# A nanobody interface with an Acinetobacter JAB domain-containing protein

## The starting complex

The starting design was a 122-residue nanobody modelled against a JAB domain-containing protein from Acinetobacter. All structures and binding effects described here were computed, and none is an experimental observation.

Target sequence: MHDEYFQISFNDLDLSISKSVYDLWLKFRQINHYDTEACGVLIGTKDFANNHYCIESVTVPMSKEIRTKYSFTMKDRRHQQIVDKAYLDSNGTSIYLGTWHSHPQAIPIPSHIDYEDWQRCLKRNPDRNLFFIIIGLEQIKIVIHMNDEFMDRSLLIENKDI

Starting nanobody, numbered sequentially rather than by an antibody scheme: QVQLVESGGGSVQPGESLRLSCQASGRSISNFMMAWYRQAPGKQRELVARIDQDGIRLYGDSAWGRFTISRDNTRNTVYLQMTSLNVEDTAVYYCNGKFVEGGRLKGGEDYWGRGTQVTVSS

Computed backbone of the complex, before any changes:
């Protein structure tokens, strides 16, 4: 049995997201308005021949990571240690693919702080496309920067998945 | 009110391909999450493939790598391209649509076609 994938196309770029990652994100939705924001990083692979990225795992909040907008930039060293280990263990095929964080809205809307953080991530990683994921209550927003523009897709959360 | 009519089923041999179509009428599918399900004799109905209004696709375990779902909103049609068929793909295939309003799935508007038979036998 293989992991199922969500498959998303952005022009000539394809993104796959493993079902296990999706299921994990559902656990971090801010169902109660008092829930803290959760964040982490995306880890996966790129098939350069087919311009296809696959998000295969994510990091999750460590203990009491504080939820400010800019704390999404991974202040806890454990996120970076996990990324570094994945890279080494895979002999360089598993790489950082971007970030995810939660919003309390049903339909998440990126903030200007989110865009500023994403621009910094892009600047640090000019050799690849990055993906930026916002977990809402009823949608997951999938954001990419291509051709000097941000584009997005909205993944609907089905009732049976909750 | 939406009506969904499947077509393209039939009998084929293992290793062959089929393309199923689901023609919608009554409303545009542009605001629907569309899916193909199947039910084999003695089994529960299972998801084969799903495509939402933004084109994001999900494939069931049995379809992964062999089947492709697509939609053409201008023709109000959803397709399932099936390749490398085997005997275990024998089932009635059903088209499904769930209404999306304001970017959210709305319960209570779940539409089904009557199904189309696919039979794979040597």
């Amino acid at each position: 049995m293989h992991d199922e994938y969500f498959q998303i196309s952005f022009n000539d770029l394809d993104l796959s997201i493993s079902k296990s990652v999706y299921d994990l994100w559902l656990k971090f939705r801010q169902i109660n308005h008092y829930d803290t924001e959760a964040c982490g990083v995306l880890i996966g692979t790129k098939d350069f021949a087919n311009n296809h990225y696959c998000i295969e795992s994510v990091t999750v909040p460590m203990s009491k990571e504080i939820r400010t907008k800019y704390s999404f930039t991974m202040k806890d060293r454990r996120h970076q240690q996990i990324v570094d280990k994945a890279y080494l263990d895979s002999n360089g095929t598993s790489i950082y693919l971007g970030t995810w964080h939660s919003h309390p809205q049903a339909i998440p809307i990126p903030s200007h702080i989110d865009y500023e953080d994403w621009q910094r991530c892009l600047k640090r990683n000019p050799d690849r496309n990055l993906f930026f994921i916002i977990i809402g209550l009823e949608q997951i927003k999938i954001v990419i920067h291509m051709n000097d523009e941000f584009m997005d897709r909205s993944l609907l959360i089905e009732n049976k998945d909750i | 009110q939406v009506q969904l009519v499947e077509s393209g089923g039939g009998s084929v041999q293992p290793g062959e391909s089929l393309r199923l179509s689901c023609q919608a009428s009554g409303r545009s599918i542009s605001n629907f999450m569309m899916a193909w399900y199947r039910q084999a004799p003695g089994k529960q109905r299972e998801l084969v493939a799903r495509i939402d209004q933004d084109g994001i696709r999900l494939y069931g375990d049995s379809a992964w790598g062999r089947f492709t779902i697509s939609r053409d909103n201008t023709r109000n049609t959803v397709y399932l391209q099936m390749t490398s068929l085997n005997v275990e793909d024998t089932a009635v295939y059903y088209c499904n649509g769930k209404f999306v309003e304001g970017g959210r799935l709305k319960g209570g508007e779940d539409y089904w076609g009557r199904g189309t038979q696919v039979t794979v036998s040597s």

The nanobody's CDR2 lay across the target's N-terminal strand (Tyr5 to Ile8) and a strand near its C terminus (Arg153 to Leu156). Nanobody Met33, Val100 and Leu105 gathered around target Leu156, while Arg50 and Lys98 formed salt bridges with target Glu158. CDR3 also reached target Glu138 and Gln139, and framework residues Asp61 and Trp64 met the target's N terminus.

Each variant was made from the best design so far, called the reference, and compared with it. All substitutions were in the nanobody.

## CDR2 and the target's C-terminal segment

The first variant combined Gln53Lys and Ile56Leu in CDR2. Gln53 had grazed target Leu156, and Ile56 had rested against Ile8, Arg153 and Leu155. Predicted affinity fell sharply, and no reliable binding mode emerged. Leucine's different branching may have fitted poorly, although the added charge could also have been responsible.

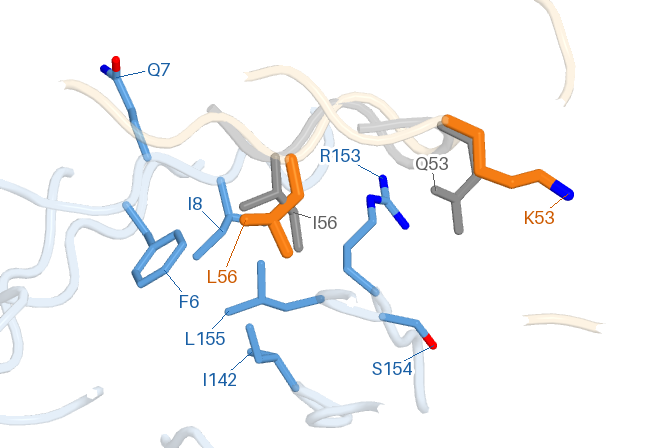
Ile56Leu and Gln53Lys near target Ile8, Arg153 and Leu155, with old side chains gray, new ones orange and target residues blue. Only one of the repeated predictions is pictured each time, with dashes for its possible hydrogen bonds; the text goes by what most predictions agree on, which may be fewer bonds.

Arg50Ala in CDR2 was paired with Val100Gln in CDR3. Arg50 had formed salt bridges with target Glu158 and Asp161, and Val100 had contacted Leu156. The predicted effect was strongly negative, leaving the nanobody's position uncertain. Alanine cannot pair with a carboxylate, and glutamine is a polar neighbor for leucine, so either change could have contributed.

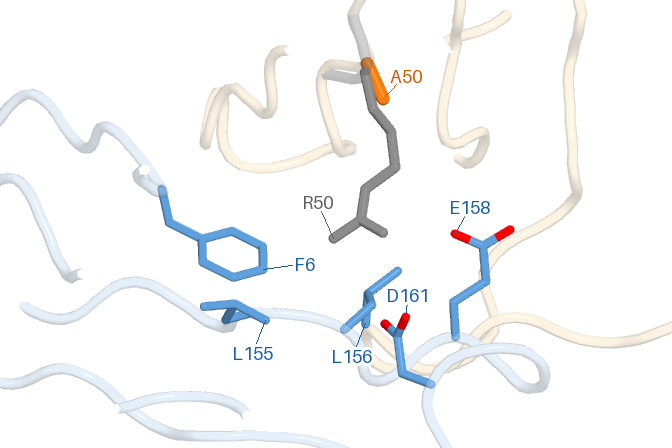
Arg50Ala near target Glu158 and Asp161, with the variant laid onto the reference pose.

Ile56Val and Lys98Phe altered the CDR2 residue lying against target Ile8, Arg153 and Leu155 and the CDR3 partner of Glu158. The pair was predicted to destabilize the complex severely, and no dependable model resulted. Valine offers less hydrophobic surface, and phenylalanine probably left Glu158 short of compensating charge.

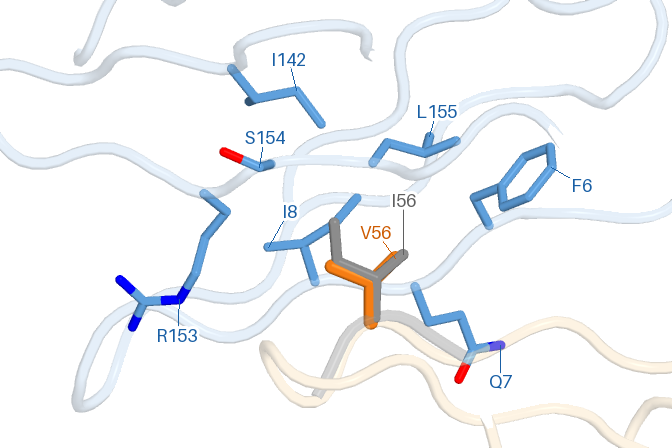
Ile56Val near target Ile8, Arg153 and Leu155, with the variant laid onto the reference pose.

The next variant carried Arg57Lys in CDR2 and Gly107Glu in CDR3. Arg57 had leaned on target Gln7, shared a main-chain hydrogen bond with it and hydrogen-bonded to Ser9; Gly107 had no stable contact. Predicted affinity rose, and this variant became the reference. Lys57 retained only the main-chain bond, Glu107 brushed target Asn159, and nanobody Asp54 lost its hydrogen bond to the backbone of Ser154. These contacts did not explain the gain.

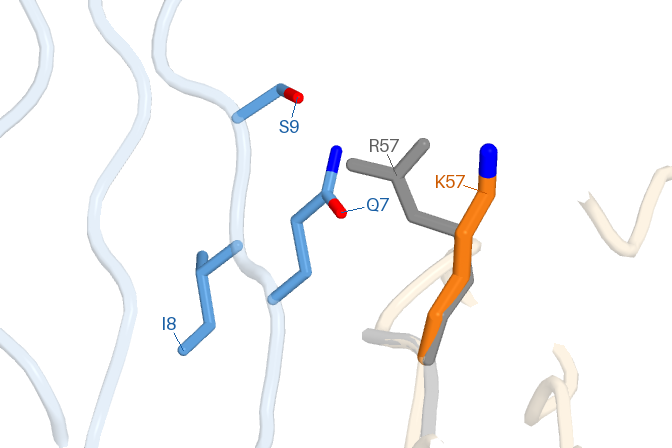
Arg57Lys beside target Gln7, Ile8 and Ser9.

Ile56Trp and Lys57Thr replaced the residues contacting target Ile8, Arg153 and Leu155 and bonding to Gln7, respectively. They were predicted to diminish binding greatly, with no well-defined complex. Tryptophan may have been too bulky for the space between the strands, though the threonine's part remained unknown.

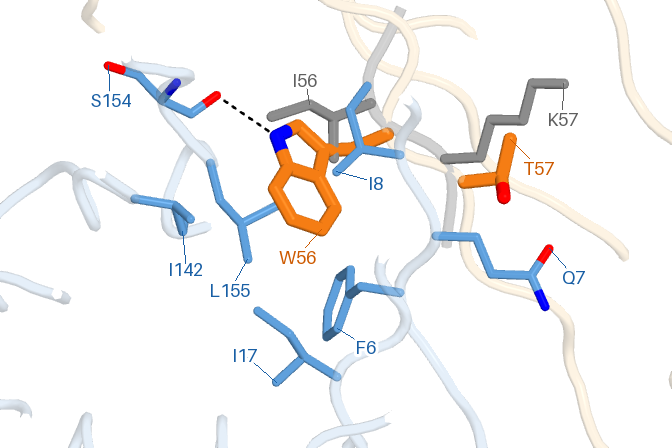
Ile56Trp and Lys57Thr near target Gln7, Ile8 and Leu155.

Asp52Arg and Lys98Glu reversed two charges. Asp52, in CDR2, had lightly touched target Ser154 and Leu156, while Lys98 had paired with Glu158. The changes were expected to hurt considerably. The nanobody adopted a different pose, with Arg52 against target Phe28 and Glu98 in a salt bridge with Lys27. Repulsion between Glu98 and Glu158 plausibly disfavored the original arrangement.

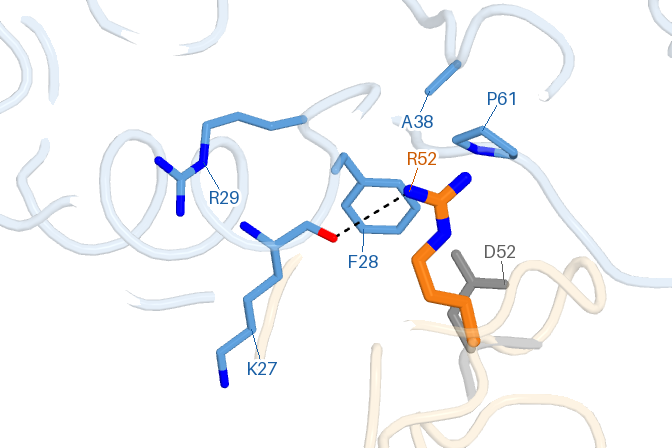
Asp52Arg near target Lys27 and Phe28, with the old binder laid onto the new pose.

Asp52Asn was then combined with Gln53Pro, at positions with only glancing contacts to target Leu156 and, for Asp52, Ser154. Predicted affinity dropped steeply, and the nanobody could not be placed reliably. Such slight contacts offered little explanation; proline may have distorted CDR2, or the aspartate may have supported the loop's shape.

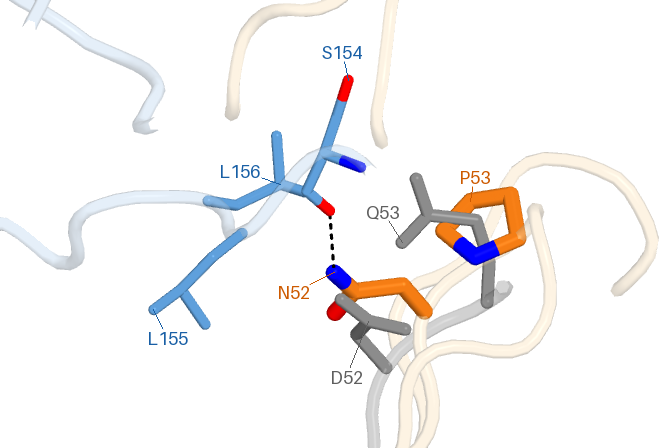
Asp52Asn and Gln53Pro near target Ser154, Leu155 and Leu156.

## The N-terminal strand and neighboring contacts

Leu58Thr and Tyr59Phe changed the end of CDR2. Leu58 had contacted target Tyr5 and Phe6; in this reference, Tyr59 lay against Tyr5 and Gln7 and shared a main-chain hydrogen bond with Tyr5. The predicted effect was markedly negative. Thr58 nevertheless touched the same aromatic residues. Phe59 kept the main-chain bond and the Gln7 contact, stopped packing against Tyr5 and gained a backbone hydrogen bond with His2, while nanobody Met33 reached Glu158. Small, polar threonine may have covered the aromatic rings less effectively.

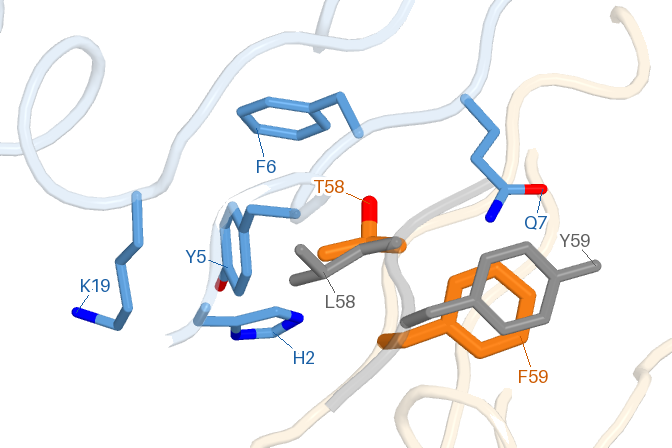
Leu58Thr and Tyr59Phe near target His2, Tyr5, Phe6 and Gln7.

Ile29Val in CDR1 accompanied Gly55Asp in CDR2. Ile29 had no persistent target contact, and Gly55 only skimmed Gln7. The pair was predicted to stabilize the complex and was carried into a new reference. Neither position gained contacts. Elsewhere, Asp54 regained its contact with target Arg153 and its bond to Ser154, and Ile56 met Phe6, while Tyr59 lost its hold on Tyr5 and Trp64 its contact with His2. The benefit may have come indirectly, through a reseating of CDR2.

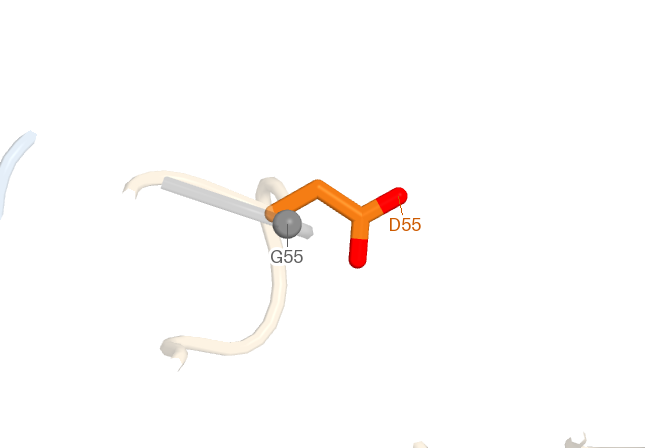
Gly55Asp, with no target residue close enough to be drawn.

Arg50Leu and Asp54Ile made two charged positions hydrophobic. Arg50 had paired with target Glu158, and Asp54 had rested on Arg153 while bonding to the Ser154 backbone. Binding was predicted to diminish drastically, and no convincing pose was found. Neither new side chain can form salt bridges or hydrogen bonds, which probably mattered on this polar surface.

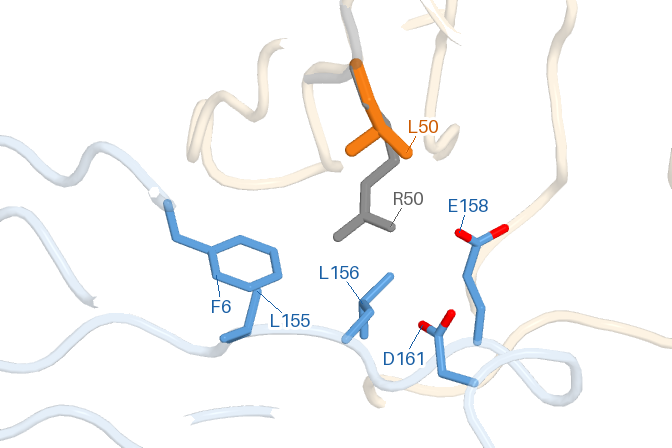
Arg50Leu near target Glu158 and Asp161, with the variant laid onto the reference pose.

Leu58Arg and Tyr59Asp introduced charges where Leu58 had touched target Phe6 and Tyr59 had touched Gln7. Predicted affinity fell a long way, and the binding geometry was unresolved. Shielding charged groups from water against this partly aromatic strand may have been costly.

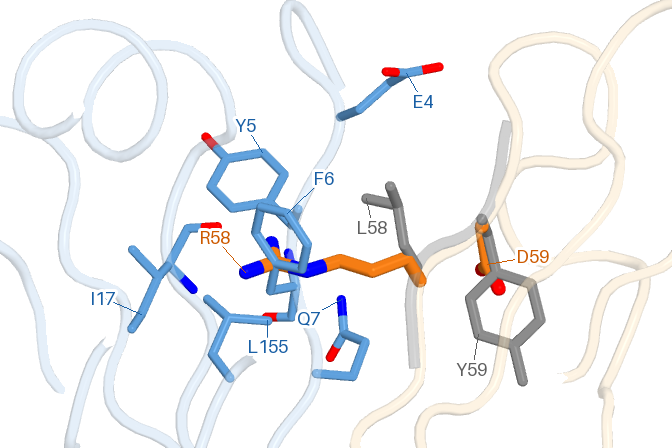
Leu58Arg and Tyr59Asp near target Tyr5, Phe6 and Gln7, with the variant laid onto the reference pose.

Leu58Phe and Tyr59Val altered the same contacts with target Phe6 and Gln7. They were predicted to boost binding, and the variant became the reference. Phe58 spread across target Glu4, Tyr5, Phe6 and the helix residue Lys19, whereas Val59 only brushed Glu4, Tyr5 and Gln7. Nanobody Asp61 also met Glu4, and Lys98 settled against Glu158. The ring's broader coverage was a likely contributor, although its effect was not separated from that of valine.

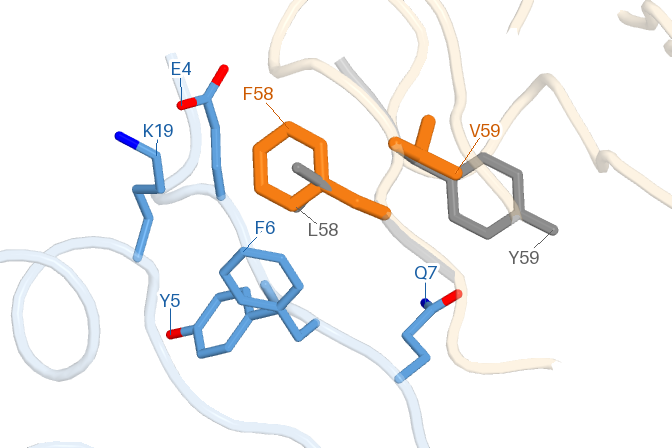
Leu58Phe and Tyr59Val near target Glu4, Tyr5, Phe6, Gln7 and Lys19.

## Contacts across both strands

Lys57Ser and Lys98Tyr replaced the lysine whose main chain bonded to target Gln7 and the lysine paired with Glu158. The combination was expected to hurt badly and gave no trustworthy pose. Serine can in principle keep a main-chain bond, so the lost salt bridge was the more obvious suspect.

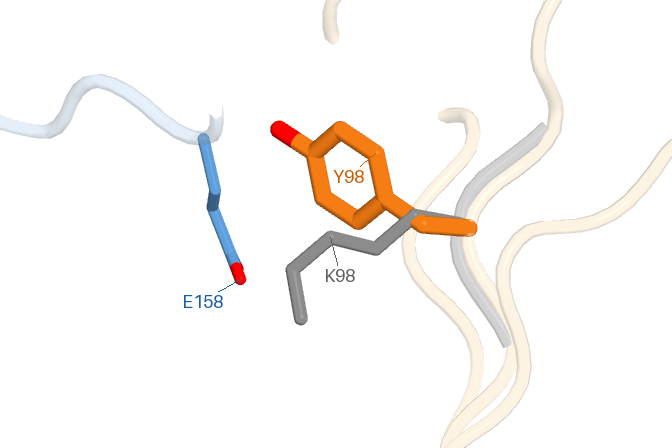
Lys98Tyr beside target Glu158, with the variant laid onto the reference pose.

Ile56Met was combined with the reversion Phe58Leu. Ile56 had contacted target Phe6, Ile8 and Leu155, and Phe58 had covered Glu4, Tyr5, Phe6 and Lys19. A large fall in affinity was predicted. Met56 kept the isoleucine's partners, but Leu58 reached only Phe6 and Lys19. Reduced coverage at position 58, methionine's greater flexibility, or both could have been responsible.

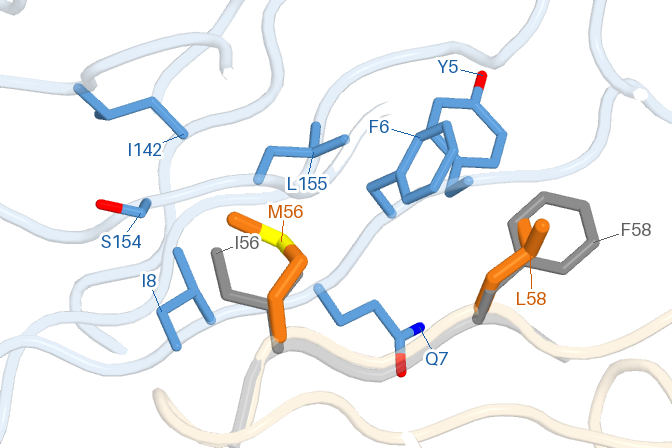
Ile56Met and Phe58Leu near target Tyr5, Phe6, Ile8 and Leu155.

Ile56Lys came with Gly102Ser in CDR3. Ile56 had occupied the patch formed by target Phe6, Ile8 and Leu155, while Gly102 had grazed Ile107. The predicted effect was heavily negative, with no settled binding mode. Placing a charge among hydrophobic side chains was the likelier cause, though serine could also have constrained CDR3.

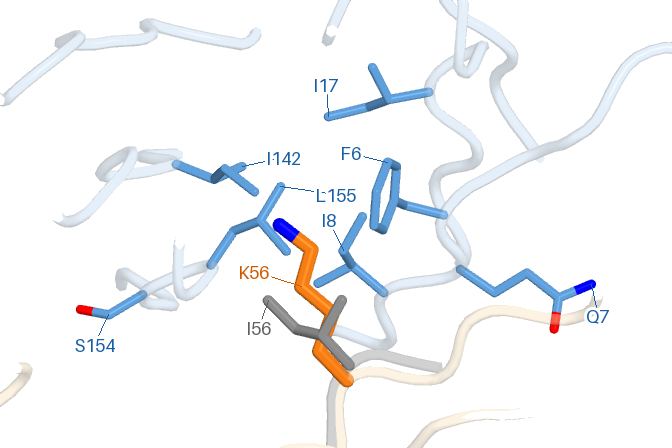
Ile56Lys near target Phe6, Ile8 and Leu155, with the variant laid onto the reference pose.

Phe58Pro and Val100Thr replaced the ring covering target Glu4, Tyr5, Phe6 and Lys19 and the valine beside Leu156. They were predicted to destabilize the complex substantially, and the nanobody's placement was again uncertain. Proline may have disturbed the backbone as well as removing the ring, while threonine added polarity to a hydrophobic contact.

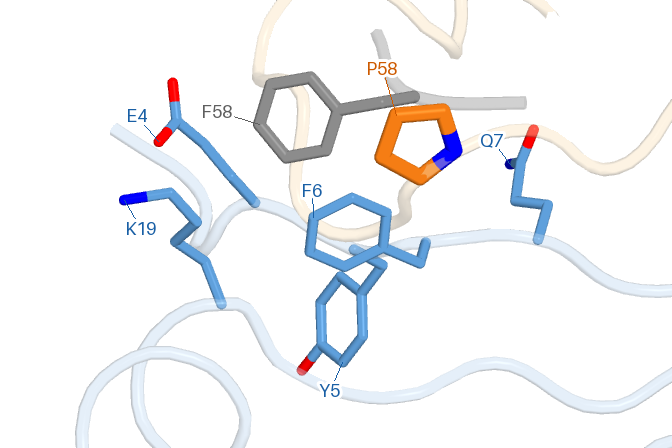
Phe58Pro near target Glu4, Tyr5, Phe6 and Lys19, with the variant laid onto the reference pose.

## The final complex and the target's preferences

The best design was the Leu58Phe and Tyr59Val variant, which also carried Ile29Val, Gly55Asp, Arg57Lys and Gly107Glu. Its predicted affinity was far above that of the starting design, and its interface was modelled with confidence.

Final nanobody: QVQLVESGGGSVQPGESLRLSCQASGRSVSNFMMAWYRQAPGKQRELVARIDQDDIKFVGDSAWGRFTISRDNTRNTVYLQMTSLNVEDTAVYYCNGKFVEGGRLKEGEDYWGRGTQVTVSS

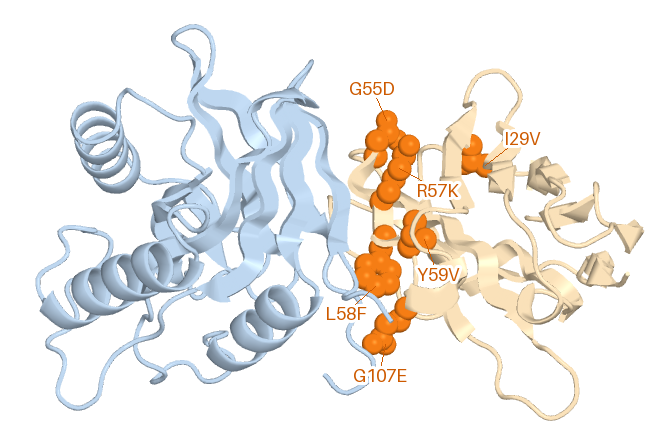
The whole final complex, with the target pale blue, the nanobody pale orange and side chains differing from the start as orange spheres.

Because substitutions came in pairs, preferences at single positions remained inferences. The predictions favored a hydrophobic center in CDR2: isoleucine at 56 against target Phe6, Ile8 and Leu155, and phenylalanine at 58, alongside valine at 59, over Glu4, Tyr5, Phe6 and Lys19. Nanobody Met33, Val100 and Leu105 supplied nonpolar cover for target Leu156.

Around this center, the predictions favored positive side chains at 50 and 98 facing target Glu158, aspartate at 54 beside Arg153 and Ser154, and a main-chain bond from Lys57 to Gln7. Nanobody Gly103 and Arg104 engaged Gln139 and Glu138, and Asp61 and Trp64 held the N terminus, although these positions were never varied.

The predictions argued against replacing Ile56 even conservatively, removing or reversing the charges facing Glu158, placing polar side chains at 58 or 100, and introducing proline into CDR2.